Target, a MerR family transcriptional regulator: MRVGALARQTGMTRDTIRFYERRGLISSRPSQDPSNSYRDYPDDTVDRLDMIAQARDAGMSIAELEVLVRVMETGDLETFDADRFLAGKIAEIKASIERSKRFVAVLEATRKALSRAVQ

Starting nanobody, numbered sequentially along the chain: DVQLVESGGGLVQAGGSLGLSCAASGTSGFILAVGWYRQAPGKQREMVATSFSNGGTIYADSAKGRFTISRDNAKNTVYLQMNSLKPEDTAVYYCNYLLYSSRRGFYEYWGQGTQVTVSS

Modelled complex:
């Protein structure tokens, strides 16, 4: 799959996709067509980019993603405590969920109060 | 529909070797990780080996140096080569596939299990 098709299917810009590739989060290979120098991405790259987008939305930094991908590439658990890192991120995300729930309650109460004022 | 078919279990004497396989069909999206787990009678299911889609492997301490996970992507099959088997390795062995697709998010499947019995 070419970067243009990948961009259309994901809604990401070509620059964003190339940035993720430079940071090692996705991979491509040279086109098998010898008449051009384009890069081909595996067909599952659409799903990988969506997973990266979900992680970014949940508050994972690019640097944190690079570390996780590196650990998954090497299997090296001796120099990086992946369990402690993941437990910390899970706790952060759980706390964020609770903050969001509290604010949803505020918005719902405000909406109800404004509906009464219009009556 | 996803199906996982494990095979290769059986009875083996201590010090012997056994190869497990798990053939997958009906998978969609990408396979993030494939693993082998085991459950001995009266114990909780535990990870034995995991192979990540980007090449890394991890092993439980009890398996390091004796067990090897490998994959054949053309056959959509994962293997566990078990060498120097001990009676403590007696368990039901399960394969596990962790997948991702943009439509479904993360999802996983478990095999039905294959019995490995190591006699002293």
């Amino acid at each position: 799959m070419r970067v243009g098709a990948l961009a259309r299917q994901t809604g990401m810009t070509r620059d964003t996709i190339r940035f993720y590739e430079r940071r090692g989060l996705i991979s491509s290979r040279p086109s098998q067509d010898p008449s051009n120098s384009y890069r081909d991405y595996p067909d599952d790259t659409v799903d990988r980019l969506d997973m990266i987008a979900q992680a970014r939305d949940a508050g994972m930094s690019i640097a944190e993603l690079e570390v996780l991908v590196r650990v998954m590439e090497t299997g090296d658990l001796e120099t990086f405590d992946a369990d402690r890192f993941l437990a910390g991120k899970i706790a952060e995300i759980k706390a964020s969920i609770e903050r969001s729930k509290r604010f949803v309650a505020v918005l719902e109460a405000t909406r109800k109060a404004l509906s009464r004022a219009v009556q | 529909d996803v199906q996982l078919v494990e095979s290769g279990g059986g009875l083996v004497q201590a010090g012997g070797s056994l190869g497990l396989s798990c053939a997958a069909s009906g998978t969609s999206g990408f396979i993030l990780a494939v693993g082998w787990y085991r459950q001995a009678p009266g114990k909780q299911r535990e990870m034995v080996a995991t192979s990540f889609s980007n090449g890394g492997t991890i092993y439980a301490d009890s398996a390091k140096g004796r067990f090897t996970i490998s994959r054949d992507n053309a056959k959509n099959t994962v293997y566990l080569q078990m060498n120097s088997l001990k009676p403590e390795d007696t368990a039901v062995y399960y394969c596990n596939y962790l997948l991702y697709s943009s439509r479904r998010g993360f999802y996983e499947y478990w095999g039905q299990g294959t019995q490995v019995t190591v006699s002293s």

All structures and outcomes described here come from computation, and none has been measured in an experiment.

What does G29L+L32F+Y100D do to the starting design, which serves as the template?

Result: The candidate is predicted to bind worse and cannot be placed reliably on the target. In the template, CDR1's Gly29 grazes target Asp47, and Leu32 rests against target Met51 and Met72. CDR3's Tyr100 lies across target Asp47, Asp50, Met51 and Gln54, hydrogen-bonding to Asp50 and Gln54. An aspartate there may be repelled by the acidic residues, but no edit can be blamed individually.

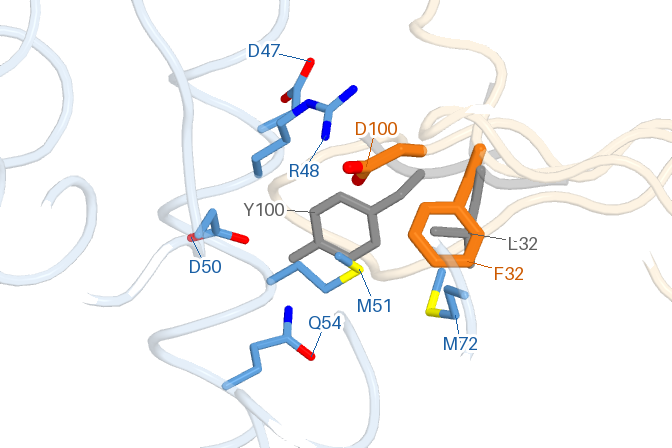
Y100D and L32F overlaid on the template's pose near target Asp47, Asp50, Met51 and Met72, with old side chains gray, new ones orange and target residues blue. Throughout, dashed lines are the polar contacts of just the one model drawn; the discussion ignores those that don't recur across predictions.

How does F52L, in CDR2, fare?

Result: It is predicted to diminish binding. The template's Phe52 leans on target Met72, a favorable pairing of aromatic ring and sulfur-bearing side chain. Leucine yields no dependable pose, so it may not replace that contact in the loop as it stands.

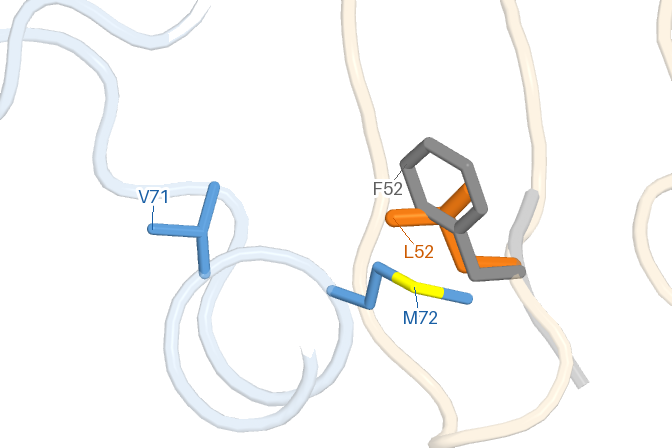
F52L overlaid on the template's pose beside target Val71 and Met72.

What about I58T, further along CDR2?

Result: This is a predicted loss, with the binding arrangement left uncertain. The binder's Ile58 covers Gly75 and Leu77 in a target loop. Threonine is similarly branched but smaller and polar, which probably suits this nonpolar spot less well.

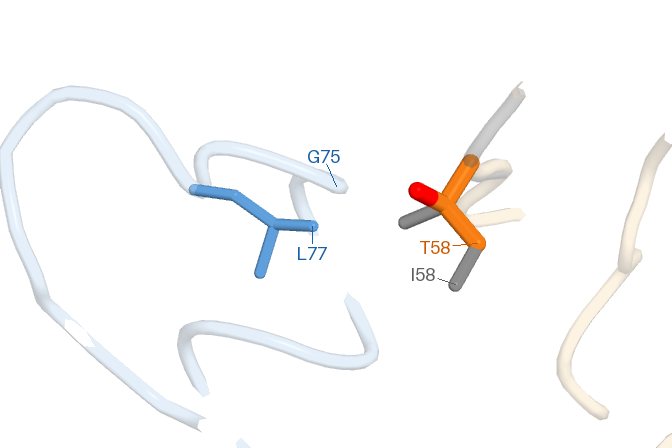
I58T overlaid on the template's pose beside target Gly75 and Leu77.

What comes of S53L+G55D+Y100I?

Result: The combination is predicted to be deleterious, and no trustworthy complex emerges. In the template's CDR2, Ser53 only brushes target Arg48, and Gly55 skims target Met72 and Glu73. The new aspartate could repel Glu73, while isoleucine cannot make the side-chain hydrogen bonds of the binder's Tyr100. These possible causes cannot be separated.

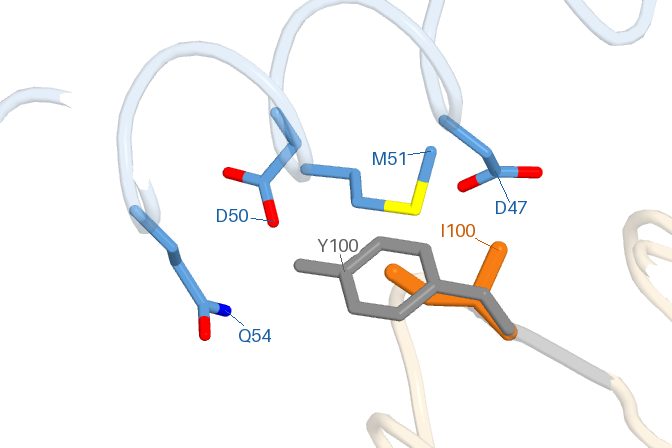
Y100I overlaid on the template's pose among target Asp47, Asp50, Met51 and Gln54.

What does Y100L do by itself?

Result: Binding is predicted to worsen, and the pose becomes unreliable. Leucine could in principle pack against target Met51, but it has no hydroxyl to offer target Asp50 or Gln54. Nonpolar bulk alone seems insufficient on this partly polar patch.

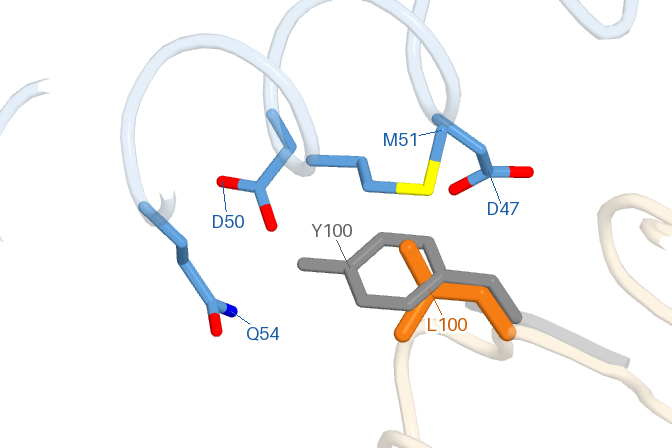
Y100L overlaid on the template's pose among target Asp47, Asp50, Met51 and Gln54.

How does the CDR2 edit N54G compare with the template?

Result: It is predicted to boost binding and is carried forward. The binder's Asn54 hydrogen-bonds to the backbone of target Val69 and presses against target Met72 and Glu73, whereas glycine makes only glancing contact with the last two. Lost contacts do not explain a gain, but glycine's flexibility may let the loop settle more comfortably.

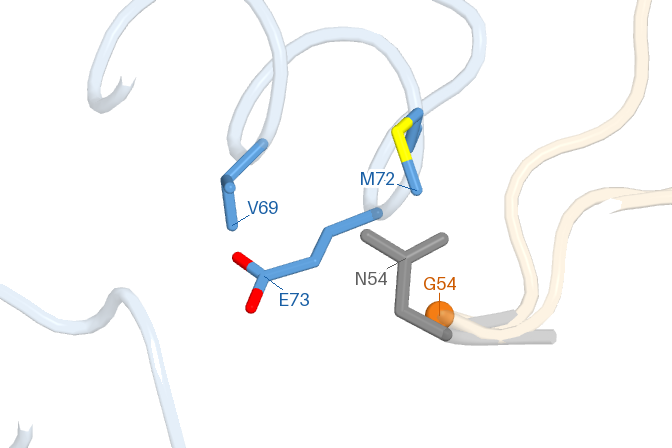
N54G near target Val69, Met72 and Glu73.

What happens with G56Y in the same loop?

Result: The candidate is predicted to bind worse and has no well-defined placement. The binder's Gly56 forms backbone-to-backbone hydrogen bonds with target Met72 and Glu73, at the end of a helix. Such a close approach probably leaves little room for a tyrosine ring.

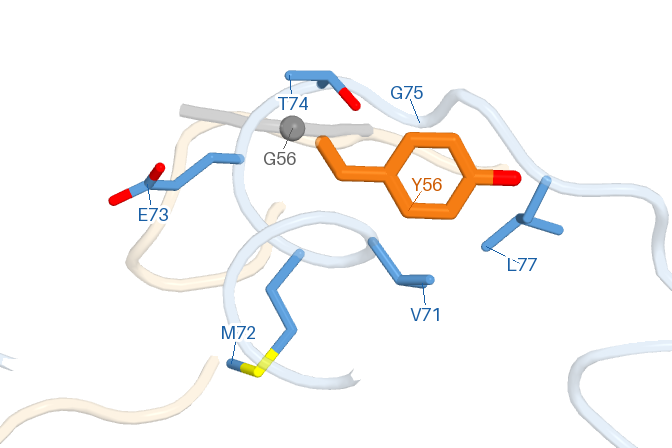
G56Y beside target Met72, Glu73, Thr74 and Gly75.

Where does G55N+Y100S+S101R leave the design?

Result: It is predicted to be neutral, so the template stays. The binder's Asn55 remains as peripheral as the glycine it replaces. Ser100 touches target Met51 and hydrogen-bonds to target Gln54, but lacks tyrosine's contacts with target Asp47 and Asp50. Meanwhile the binder's Arg101 bonds to Gln54 through its backbone, and its Ser102 bonds to Asp50. In CDR1, Phe30 trades target Arg48 and Met51 for Asp47. Gains and losses may cancel, which does not show that serine alone could replace Tyr100.

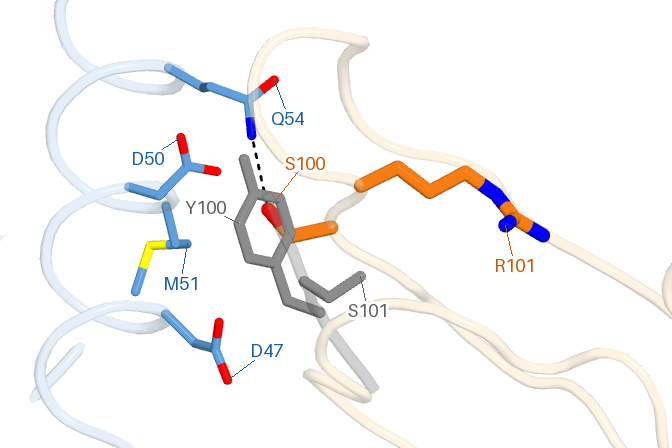
Y100S and S101R near target Asp47, Asp50, Met51 and Gln54.

What is the effect of F30D in CDR1?

Result: A large predicted loss follows, with no credible pose. The binder's Phe30 sits against Asp44, Arg48 and Met51 along a target helix. Aspartate removes that broad nonpolar face and brings negative charge near Asp44, which probably outweighs any attraction to Arg48.

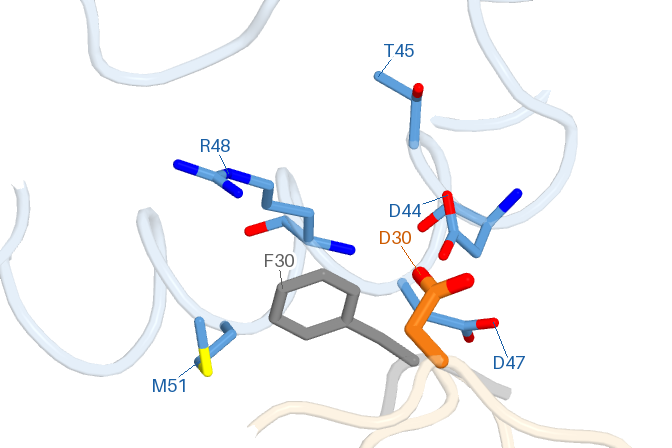
F30D overlaid on the template's pose near target Asp44, Arg48 and Met51.

How does a positive charge in CDR3, Y100R, fare?

Result: It is predicted to diminish binding sharply. Arginine might seem a natural partner for target Asp47 and Asp50, yet no convincing complex forms. The binder's Tyr100 also covers target Met51, and a flexible, charged chain may be a poor substitute for its flat ring and hydroxyl.

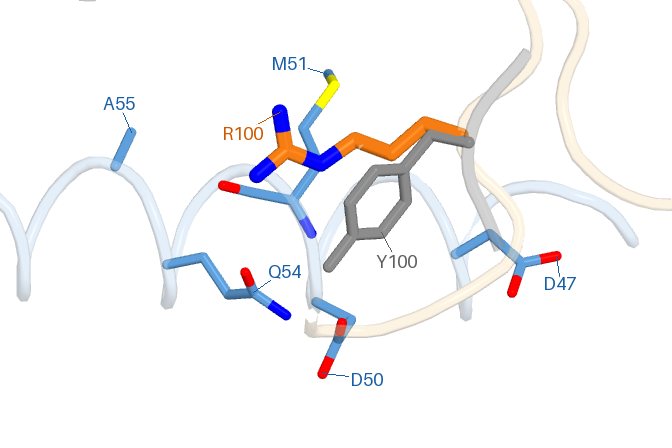
Y100R overlaid on the template's pose among target Asp47, Asp50, Met51 and Gln54.

What does F52L do now that the template carries Gly54?

Result: This time it is a predicted gain and joins the template. The binder's Leu52 still contacts target Met72, and the backbones of its Gly54 and Gly55 now hydrogen-bond to that residue's backbone. The smaller side chain may let the loop draw closer. Since the same edit is a predicted loss alongside Asn54, its value appears to depend on that neighbor.

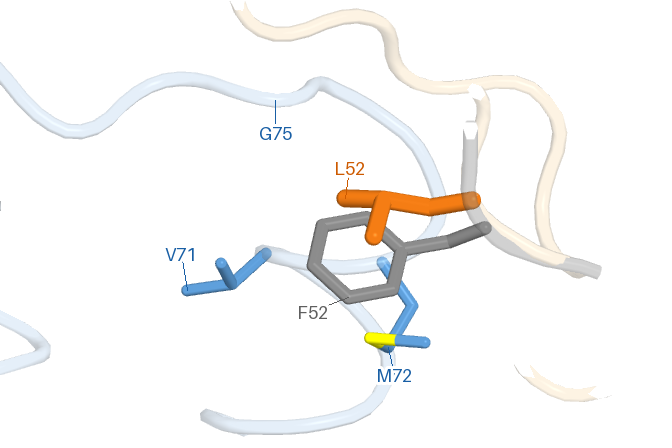
F52L beside target Val71, Met72 and Gly75.

What about a larger ring in CDR1, F30W?

Result: The candidate is predicted to bind far worse. Tryptophan keeps phenylalanine's contacts with target Asp44, Arg48 and Met51. However, the binder's Leu32 parts from Met51, and its Gly54 and Gly55 lose their backbone bonds to target Met72. The extra bulk may shift the nanobody enough to disturb CDR2.

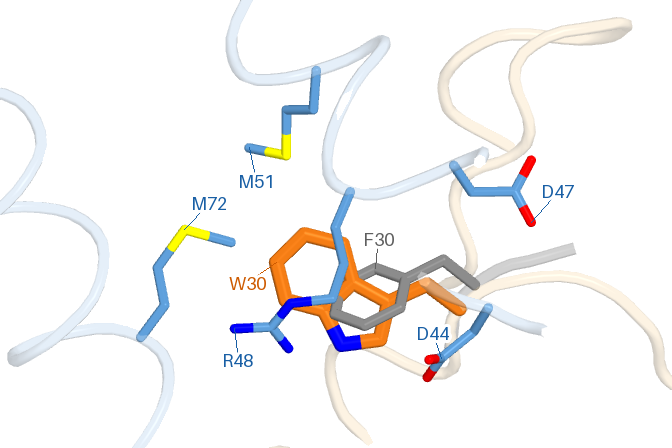
F30W among target Asp44, Arg48, Met51 and Met72.

How does S101Y, in CDR3, turn out?

Result: Predicted binding is essentially unchanged, and the edit is not kept. Like serine, tyrosine only grazes target Asp47. The binder's Ser102 gains packing against Asp47 while its Leu32 loses touch with target Met51, so the added ring seems to bring little overall.

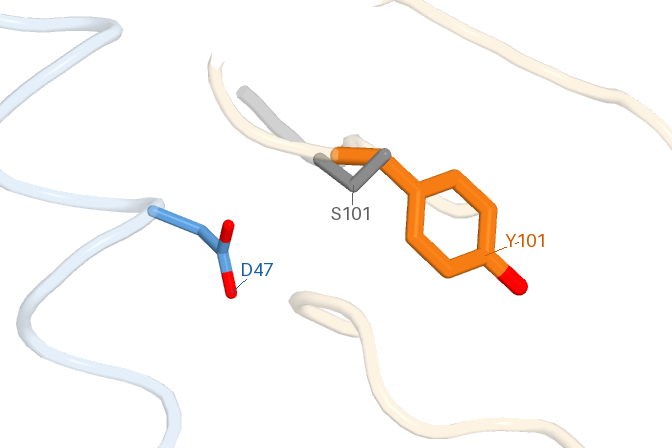
S101Y near target Asp47.

What does L32I+I58V+S102R bring?

Result: It is predicted to be beneficial and becomes the template. In CDR3, Arg102 retains serine's backbone bond to target Asp47 and its packing on target Asp50. It also reaches target Val46 and hydrogen-bonds to the backbone of target Gln9. The binder's Val58 still covers target Gly75 and Leu77, while its Ile32 touches target Met51 and Met72 more lightly than leucine does. Arginine's reach and charge plausibly suit this acidic surface, but its contribution is not isolated.

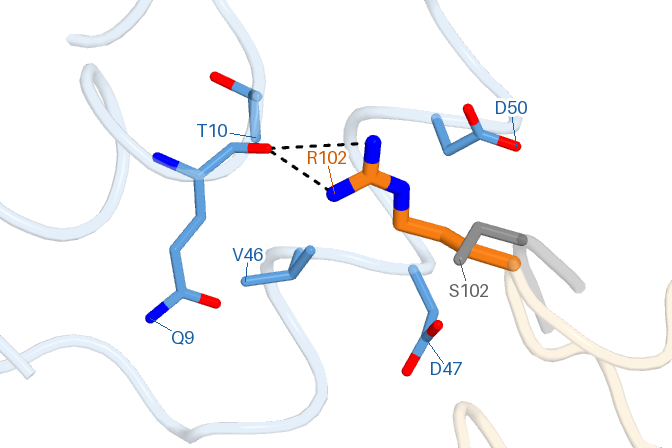
S102R near target Gln9, Val46, Asp47 and Asp50.

What if L52F restores the original ring in CDR2?

Result: The reversal is a predicted loss. Phenylalanine contacts target Met72 as leucine does, but the binder's Gly54 loses its backbone bond to Met72. This supports the idea that, with Gly54 present, leucine lets the backbones meet more closely.

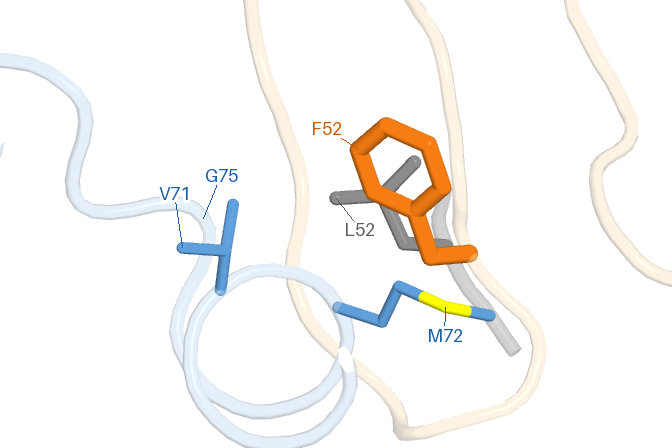
L52F beside target Val71, Met72 and Gly75.

How does F30W fare on the current template?

Result: Again it is predicted to be strongly deleterious. Tryptophan adds target Met72 to its contacts, but the binder's Leu52 slides from Met72 onto target Glu73 and Thr74. The binder's Gly54 and Gly56 also lose their backbone bonds to Met72. On both templates, the bigger ring appears to cost CDR2 its fit.

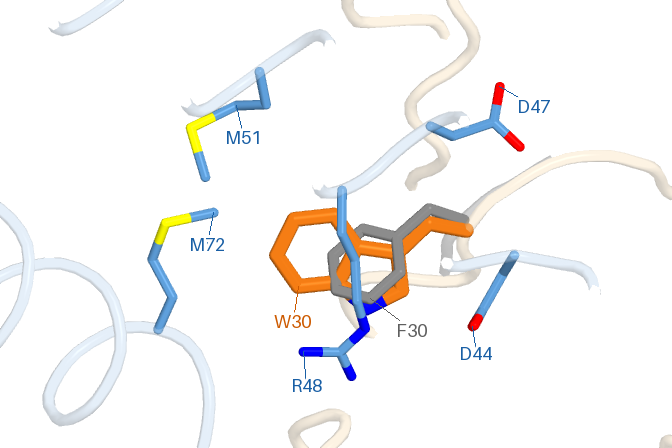
F30W among target Asp44, Arg48, Met51 and Met72.

What does L98Q, at the base of CDR3, do?

Result: It is predicted to boost binding and is retained. Neither leucine nor glutamine makes lasting contact with the target, and the binder's Tyr100 actually loses its hydrogen bond to target Gln54. The contacts do not explain the gain, though an indirect effect on loop shape is possible.

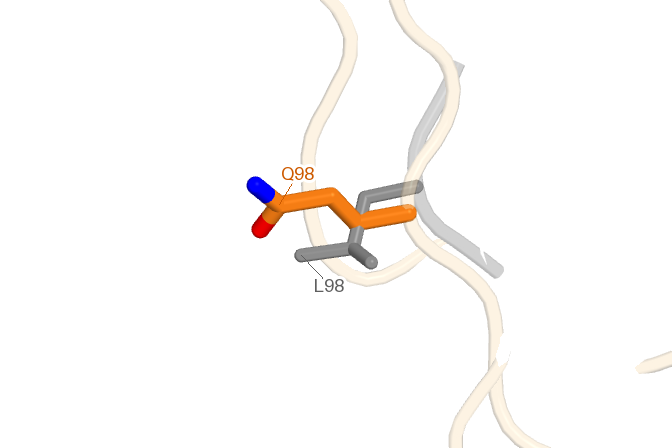
L98Q, with no target residue close enough to be drawn.

What comes of S101I in CDR3?

Result: The edit is predicted to be neutral and is left out. Isoleucine, like serine, only brushes target Asp47. The binder's Arg102 gains packing on Asp47 and the backbone of its Arg103 bonds to target Asp50, without an overall predicted benefit. Position 101 appears tolerant of quite different side chains.

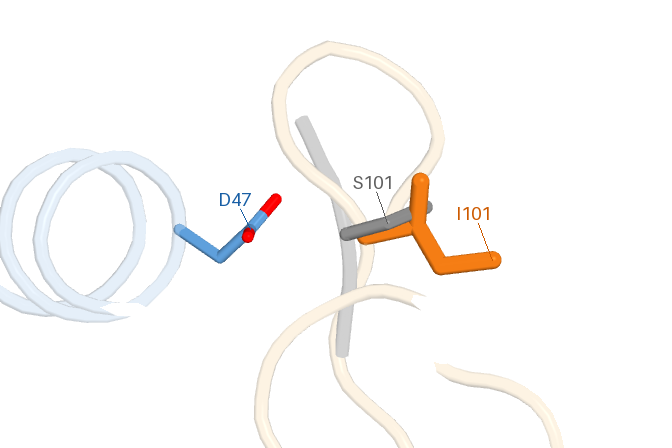
S101I near target Asp47.

The best design carries L32I+F52L+N54G+I58V+L98Q+S102R. It has a confidently modelled interface and is predicted to bind far better than the starting nanobody.

Its sequence: DVQLVESGGGLVQAGGSLGLSCAASGTSGFIIAVGWYRQAPGKQREMVATSLSGGGTVYADSAKGRFTISRDNAKNTVYLQMNSLKPEDTAVYYCNYQLYSRRRGFYEYWGQGTQVTVSS

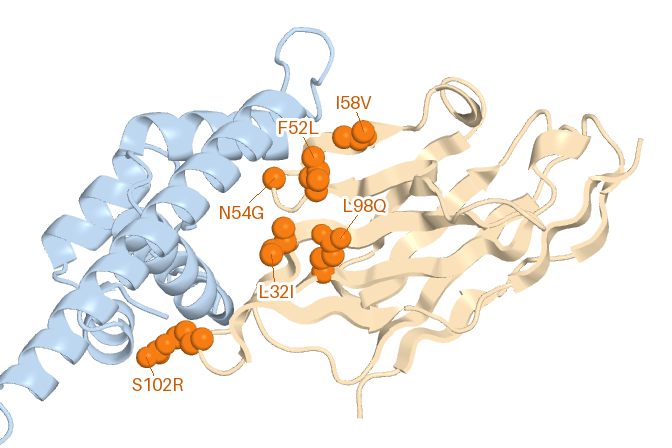
The whole final complex, with the target pale blue, the binder pale orange and the side chains that differ from the start as orange spheres.

What does this target want from a binder?

Along the target helix bearing Asp44, Asp47, Arg48, Asp50 and Met51, the predictions favor phenylalanine at binder position 30 and tyrosine at 100, whose ring covers Met51 while it hydrogen-bonds to Asp50. Binder Ile32 adds contact with Met51, and Arg102 extends to target Val46 and Gln9, though both are favored only as part of a combination. Glutamine is preferred to leucine at binder position 98, away from the target.

Around target Met72 and Glu73, the predictions favor a compact CDR2, with glycines at 54 and 56 for backbone hydrogen bonds and leucine at 52 once Gly54 is present. A nonpolar isoleucine or valine at binder position 58 suits target Gly75 and Leu77, and the final model also has a salt bridge from framework Lys64 to target Glu78.

On the binder, the predictions argue against aspartate or tryptophan at 30, tyrosine at 56, threonine at 58, and leucine or arginine at 100. Above all, they disfavor added bulk that pulls the CDR2 backbone away from target Met72.